Refining a minibinder against succinyl-diaminopimelate desuccinylase

The surface that the binder covered on its target, succinyl-diaminopimelate desuccinylase from Bacteroidota, consisted of helices bordered by loops and strands. Many of its side chains were charged, with nonpolar patches of leucine, alanine and methionine between them. All structures and binding effects described here were predicted by computation, and none was measured in a laboratory.

Target sequence: MPVESVEQLHAEAVALLKRLISTPSFSREEEAAADLIEQFLRRKGFSPQRQGNNVWCRAENCPPDAPQLLLNSHHDTVRPASGWTKDPFTPLQEEDVLWGLGSNDAGASAVALLAAFCYLSQLPQLPYRLLVAITAEEEISGQGGIASLLPQLGDIALAIVGEPTLGQLAIAEKGLMVLDCLVRGQAGHAARDEGENALYKALPLLEWFRTHQFPKVSPLLGPVKMSVTQIQAGQQHNVVPDECRFVVDVRTNECYQNEELLALIRQGVSAEVTPRSTRLNSSGIASDHPLLQRAREMGLSLFGSPTLSDQALMPFPSVKIGPGDSARSHTADEYIRLSEIRAGIQLYIDLLQDLHL

Starting sequence of the 84-residue minibinder: DDDDDDSLSVFFSGNPEDYKSNLQAVILALKIFIFRRKRKGRDPSKLEEALEQAKKALEKGVVKKAYLNIKNGEVEVVFEFEEQ

Backbone model:
């Protein structure tokens, strides 16, 4: 029955992170990591729920009609980069540094959010209905991750998404579309005037993608950015190519929905344009939201994030914030500081305690 | 009083290589404790001085060691820079 201190919760968070590092949890292979998180919550006296490899839990110290606040991070990792000098699955601690795959992205945020959830759940009452979800498939934006869970959660007024941001608050995040483009031509011998060279037909389209500027520019995220990143055409030097395929990476802003941008792109180019998905929209939070007043009182830096998280799948207000540094993510010899986790736990508590939505 | 929950010792050395992110972690910790001290009606000035030192250290160069200790209202901050 004694209230656990932040120091005690920090020790437990670090212990859990070490177990998570020891437990490979590649996207769609997170069952054992999800088991560990579920067991942690049960040992703390909660009744967690599970859907696939997603683990979620509600606090009970809340009025039943209060707005819902979601704490979310992920337990899946990418595969280890090729330059690791340490065993990525052996948690190695030297003083304040803990090495291991997923220690920074996003294990530290996940365990810090779990610790903050435990702390806030001990308070006499919260002004919101608090829930935590540590979910799968974030690294691939998979349908078995947060997207599959959201329909069960009800209306969410605000989400805090844990990712390494050096404790800086991302209040807007770019969305993403990847476009598979096909230009058709007509084959013929390269020495003749017949045929329609698909590669040559693609040239003005590549230029369009390189130079086109959509008129709505986000104050925080900037303009929509389009980059052609792959192109393939032709098989033989003496045959006019009848097909040119290229790939466009589109980084979107909050001024457009992805479907709107897709329609504009299709009007602007004469290619067959197929999005791999339109699901990953830009996300963020209104500038007058009470969370932002709290963040300013705390002296937190606010920024627009160029990188994607599960916020892209959230149709409600959200921010991204957590311990660690995105520069360490997806790199060899990934690490987190234990003191970063400690500060992260306190960061989440101070951001959320007595917050009125 | 719950000041024991406000204790933090931060120590890092010149390994790993990303000294800027290390110092950003110290800056975050200082911002948190300044906020908590202000909410409790306590004087944050020693922490604010430390925050300015940390921000300036971020601009000066590679930090060999940083030590920050906050306990029972006492603040100790030390930065050690590498020779160029």

The binder met this surface mainly with its first strand and first helix. The strand lay beside target Arg337, Ser339 and Arg342, while the helix ran from target Asp325 past Leu347 to Asp354. Each candidate was made from the current lead, the best design up to that point, and compared with it.

The first candidate combined Phe12Tyr in the strand with Ser21Thr in the helix. Phe12 had rested against target Arg337, and Ser21 against target Leu166 and Asp325. The pair scored below the starting design and was dropped. Tyr12 added a hydrogen bond to target Ser339 and Thr21 one to Asp325, but position 21 left Leu166, and binder Ala25 lost target Glu340. The new bonds may not have repaid the lost packing.

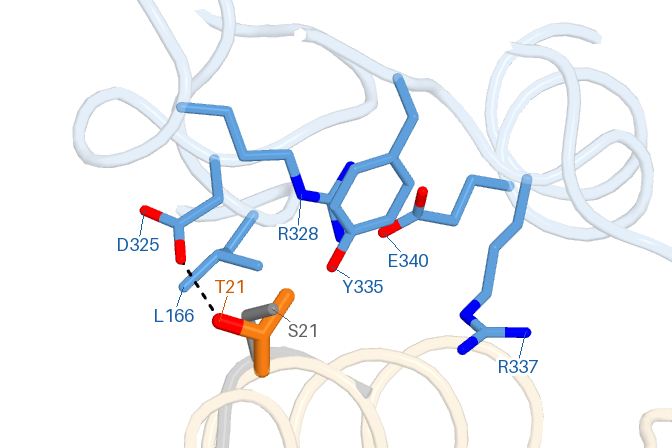
Ser21Thr near target Leu166 and Asp325, with the old side chain in gray, the new one in orange and target residues in blue. Each close-up shows one of several predicted models, with close polar atoms joined by dashes; some don't hold up in repeat predictions, and the text doesn't count them.

The next substitutions were Val10Thr, at a strand residue touching target Ser339, and Ala25Leu, at a helix residue touching target Glu340. Together they were predicted to stabilize the complex, and this candidate became the current lead. Leu25 reached both Ser339 and Glu340, whereas Thr10 only grazed target Asp96 and Ser339. Leucine plausibly filled space that alanine had left open, although neither substitution was tested alone.

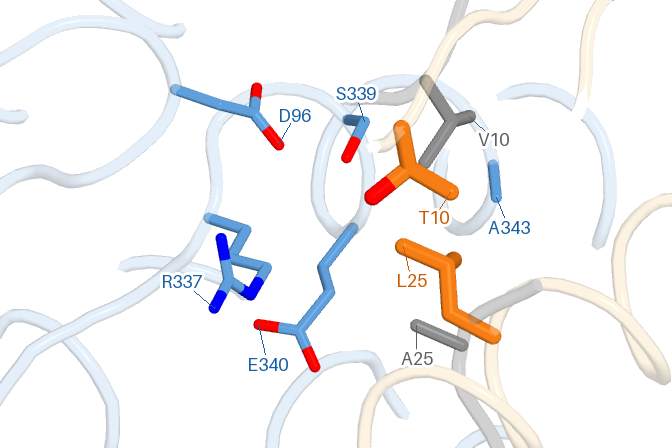
Ala25Leu and Val10Thr with target Asp96, Ser339 and Glu340.

Arg36Met replaced a helix arginine that lay against target Gln346 and formed a salt bridge with Asp350. It scored below the current lead and was discarded. Methionine made only faint contact with the two residues, and binder Leu28 and Lys31 also lost contacts. A long side chain without the positive charge was apparently a poor partner for the aspartate.

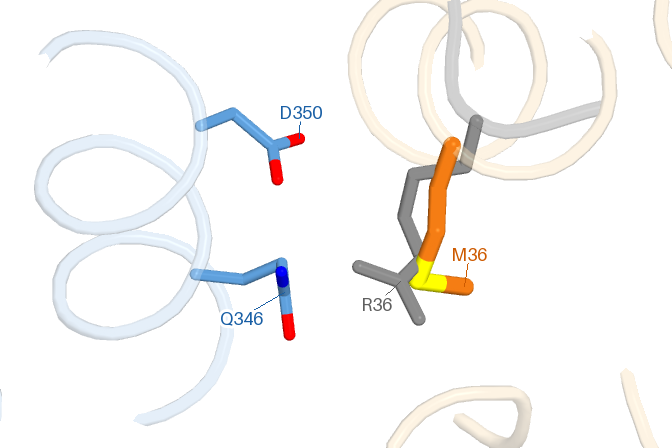
Arg36Met beside target Gln346 and Asp350.

One helical turn farther along, Arg39Tyr changed a residue that formed a salt bridge with target Asp354 but also sat near the like charge of target Arg294. The substitution was predicted to destabilize the complex, so arginine stayed. Tyrosine made a hydrogen bond to Asp354, which suggested that a neutral bond was worth less than the ion pair, even with the repulsion removed.

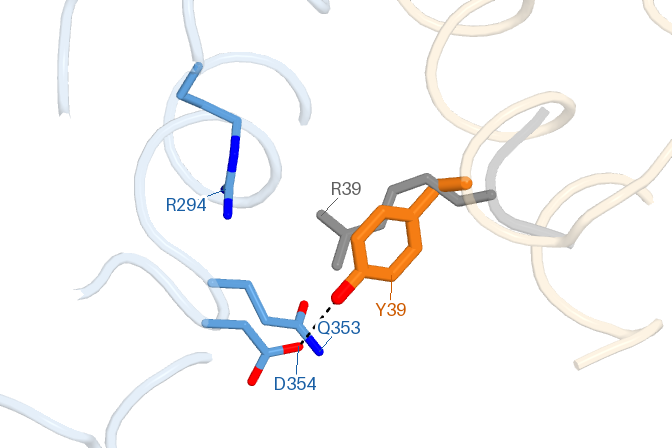
Arg39Tyr among target Arg294, Gln353 and Asp354.

Asp4Ser altered a residue in the binder's acidic N-terminal loop that had no consistent contact with the target. The candidate scored about level with the current lead and was not adopted. Serine found no lasting partner either.

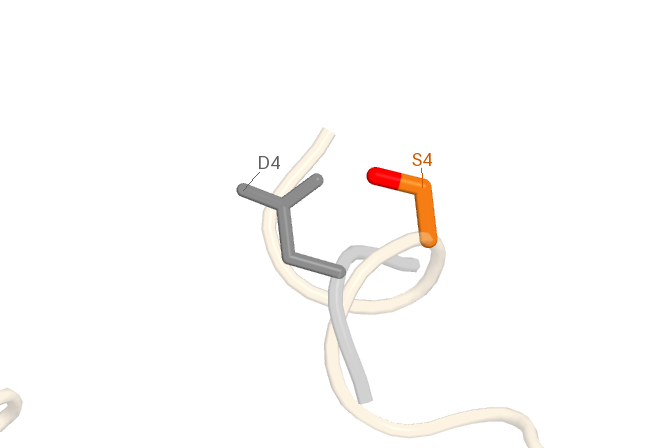
Asp4Ser, with no target residue close enough to be drawn.

Asp4Ser was then paired with Glu48Gln, in the binder's second helix. Neither original residue had engaged the target steadily. This candidate scored above the current lead, and both substitutions were carried forward. The new residues also lacked steady contacts, so the interface offered no explanation. Since Asp4Ser alone had been neutral, the gain presumably came from Glu48Gln or the combination, perhaps through reduced negative charge on a binder facing many acidic residues.

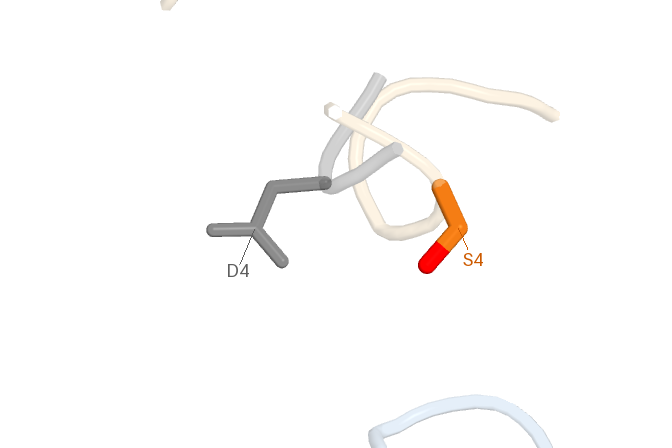
The Asp4Ser substitution of this pair, with no target residue in drawing range.

Arg39His returned to the helix arginine between target Asp354 and Arg294. It scored below the current lead and was set aside. Histidine held no steady contact, and binder Ser21 came away from target Asp325. Shorter than arginine and usually uncharged, histidine probably shared tyrosine's inability to replace the salt bridge.

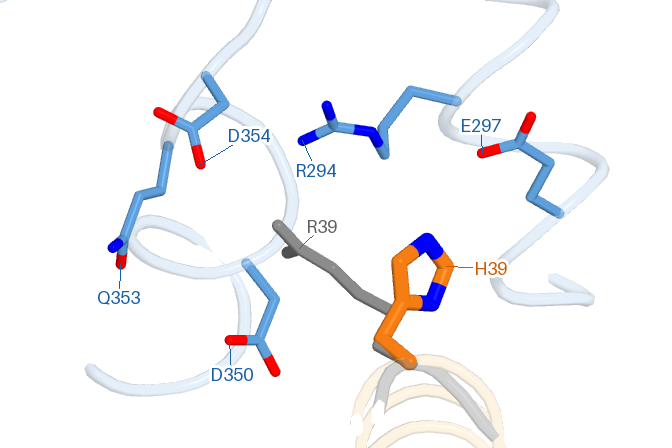
Arg39His with target Arg294, Asp350 and Asp354.

Leu25Gly and Leu28Phe redistributed bulk along the first helix. Leu25 had covered target Ser339 and Glu340, and Leu28 had met target Gly167 and Leu347. The pair was predicted to destabilize the complex greatly and was rejected. Gly25 hardly reached Glu340, while Phe28 spread over a wider target patch that included Leu166, Pro323 and Gly344. The binder shifted, losing hydrogen bonds from its Ser7 to target Arg342 and from its Lys31 to target Gly299. The ring may have wedged the helix out of place, and glycine, which removes packing and tends to weaken helices, may have been equally responsible.

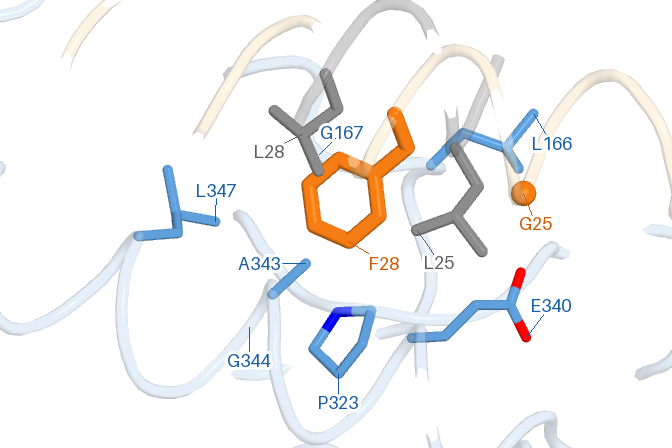
Leu28Phe and Leu25Gly with target Leu166, Gly167, Pro323, Glu340 and Leu347.

In the strand, Leu8Ile was combined with Phe11Ile. Leu8 had lain against target Arg342 and Ala343, and Phe11 had brushed target Asp96 and Arg337. The candidate scored below the current lead and was not kept. Ile8 retained only Ala343, Ile11 just reached Asp96, and a hydrogen bond to Arg337 passed from binder Asn22 to Ser21. Isoleucine branches nearer the backbone than leucine, a shape that may have covered Arg342 less well.

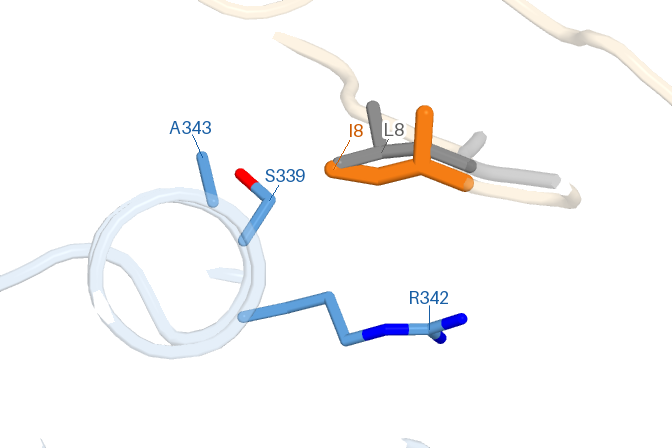
Leu8Ile near target Ser339, Arg342 and Ala343.

Leu8Phe put an aromatic ring in place of the same leucine, beside target Arg342 and Ala343. It was predicted to stabilize the complex and joined the current lead. Phe8 kept both contacts and added target Ser339. Hydrogen bonds also appeared from binder Asp5 to the backbone of target Val6, and from the backbone of binder Phe11 to target Arg337. The broad ring probably seated the whole strand more snugly.

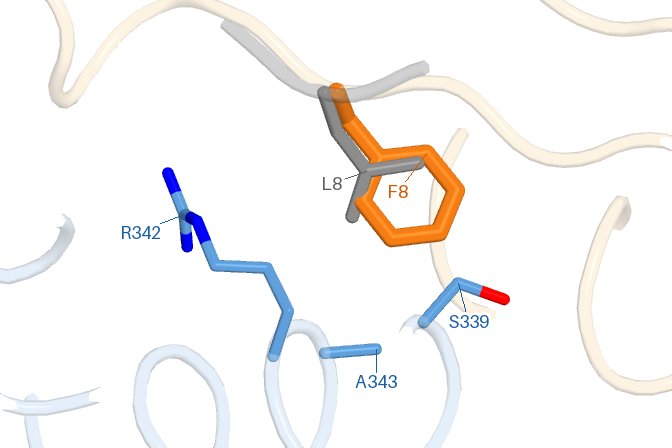
Leu8Phe near target Ser339, Arg342 and Ala343.

Phe11Trp enlarged the strand residue whose backbone now bonded to target Arg337. It scored below the current lead, and phenylalanine remained. Trp11 leaned on target Glu95, but the backbone bond was gone. In the binder's helix, Leu28 lost target Leu347, and the salt bridge with target Asp350 passed from Arg36 to Arg39. Accommodating the larger ring may have disturbed distant parts of the interface.

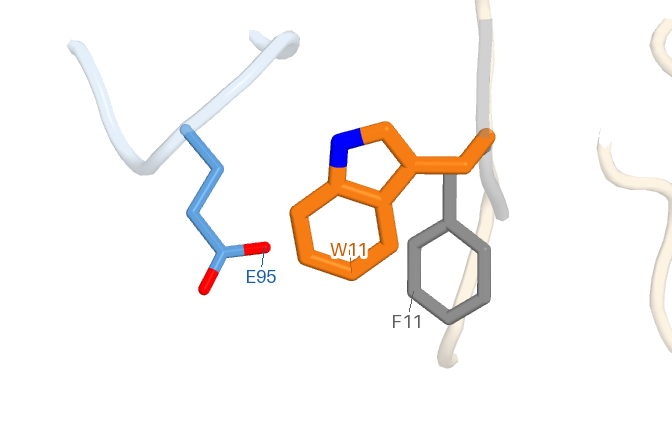
Phe11Trp beside target Glu95.

Phe12Tyr and Asn22Tyr changed two neighbors of target Arg337. Phe12 in the strand had touched it only lightly, while Asn22 in the helix had lain against it and made a hydrogen bond. The pair scored above the current lead and was retained. Tyr22 packed against the arginine, and Tyr12 stayed at the margin. Binder Phe11 exchanged its backbone bond for contact with target Glu95 and Asp96, and binder Asn15 bonded to target Glu94. Aromatic rings pair well with arginine's flat, charged group, making Tyr22 a plausible contributor, though its effect was not isolated.

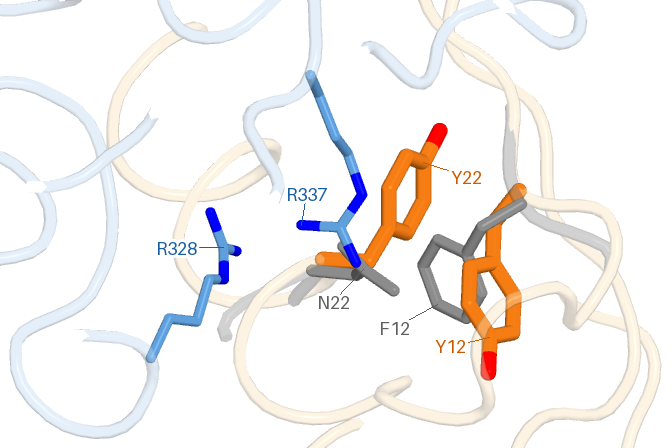
Asn22Tyr and Phe12Tyr with target Arg328 and Arg337.

Another candidate carried Asp5Ser and Leu28Ser. Asp5, in the N-terminal loop, had hydrogen-bonded to target Val6 and Arg342, and Leu28, in the helix, had contacted target Gly167 and Leu347. Predicted stability was essentially unchanged, and the current lead stood. Both serines merely skimmed the target, but binder Ser21 regained target Asp325 and binder Lys31 bonded to target Ser301. Those gains may have offset the losses.

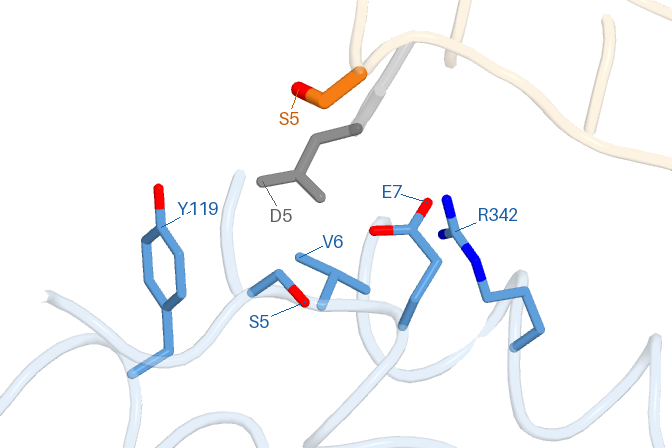
Binder substitution Asp5Ser near target Val6, Glu7 and Arg342.

Phe8Asn and Phe33Ala removed two rings. Phe8 had covered target Ser339, Arg342 and Ala343, whereas Phe33 in the helix had only grazed target Arg342 and Gln346. This candidate scored far below the current lead and was discarded. Neither new residue held a steady contact, binder Asp5 lost target Val6, and binder Ser7 lost its backbone bond to Arg342. Loss of an anchor at position 8 would fit the earlier results there, although removing Phe33 could also have mattered.

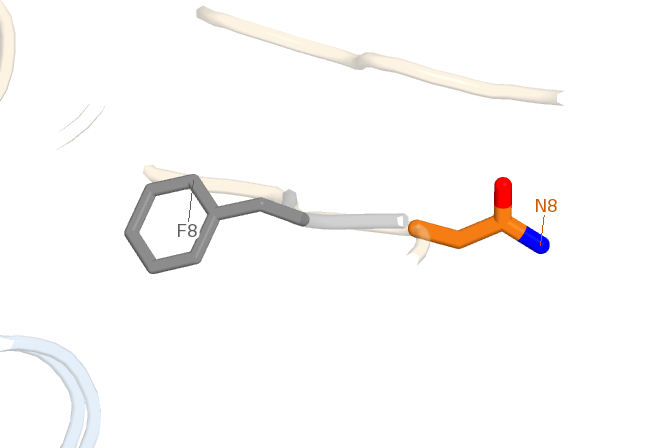
Phe8Asn, with the old binder laid onto the new pose and no target residue near enough to be drawn.

Tyr12Trp was tried with Leu25Ala. Tyr12 had been at the edge of target Arg337, and Leu25 had spanned target Ser339 and Glu340. The substitutions were predicted to destabilize the complex and were not kept. Trp12 made fuller contact with Arg337, but Ala25 reached only Glu340. Binder Phe11 lost its packing, and binder Asp18 lost a backbone bond to Arg337. A gap at position 25, crowding at position 12, or both could have been the cause.

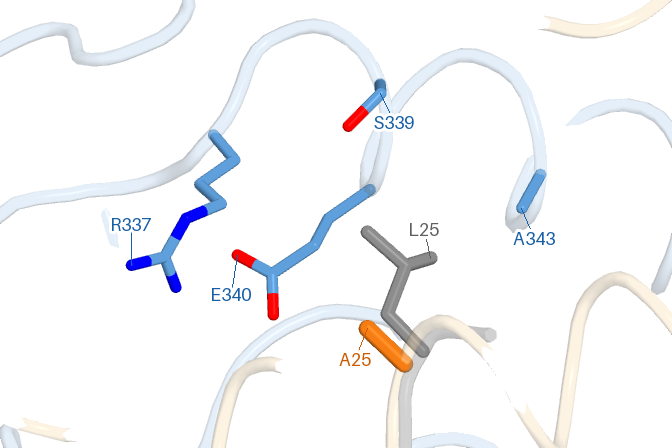
Leu25Ala with target Arg337, Ser339 and Glu340.

Leu25Tyr and Arg36Asn replaced the helix leucine over target Ser339 and Glu340 and the arginine that met target Gln346 and Asp350. The candidate scored below the current lead, which was unchanged. Tyr25 preserved the packing and added hydrogen bonds to both of its partners, while Asn36 bonded to Gln346 but gave up Asp350. Contacts around binder Phe11 and Asn15 also rearranged. As with methionine at position 36, the missing salt bridge was a likely cost, so the merit of Tyr25 remained uncertain.

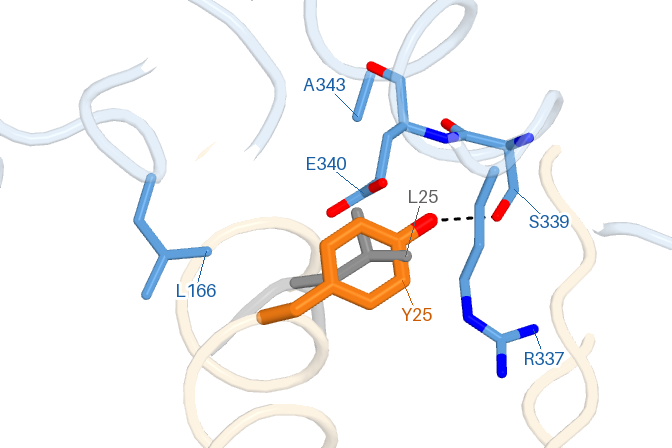
Leu25Tyr with target Leu166, Ser339 and Glu340.

The best design overall carried Asp4Ser, Leu8Phe, Val10Thr, Phe12Tyr, Asn22Tyr, Ala25Leu and Glu48Gln. It scored far above the starting design, and its interface was predicted with confidence.

Final sequence: DDDSDDSFSTFYSGNPEDYKSYLQLVILALKIFIFRRKRKGRDPSKLQEALEQAKKALEKGVVKKAYLNIKNGEVEVVFEFEEQ

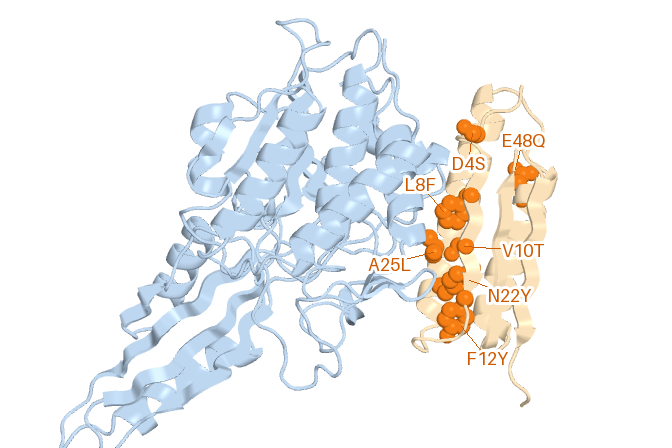
The whole final complex, with the target in pale blue, the binder in pale orange and side chains that differ from the start as orange spheres.

For this target, the predictions favored a binder that combined close packing with charge pairing. They favored phenylalanine at binder position 8 over target Ser339, Arg342 and Ala343, and arginines at positions 36 and 39 opposite target Asp350 and Asp354. Paired substitutions also supported leucine at position 25 against target Ser339 and Glu340, tyrosine at position 22 against target Arg337, and less negative charge away from the interface. Binder Pro16, Asp18, Lys31, Ile32 and Phe35 made further modelled contacts but were never varied.

The predictions disfavored neutral replacements for either arginine and tryptophan at position 11. They also went against candidates containing isoleucine or asparagine at position 8, glycine or alanine at position 25, or phenylalanine at position 28, though each of these came with a second substitution. Extra hydrogen bonds or bulk generally brought no predicted benefit when they came at the expense of the two arginines' salt bridges or the packing at positions 8 and 25.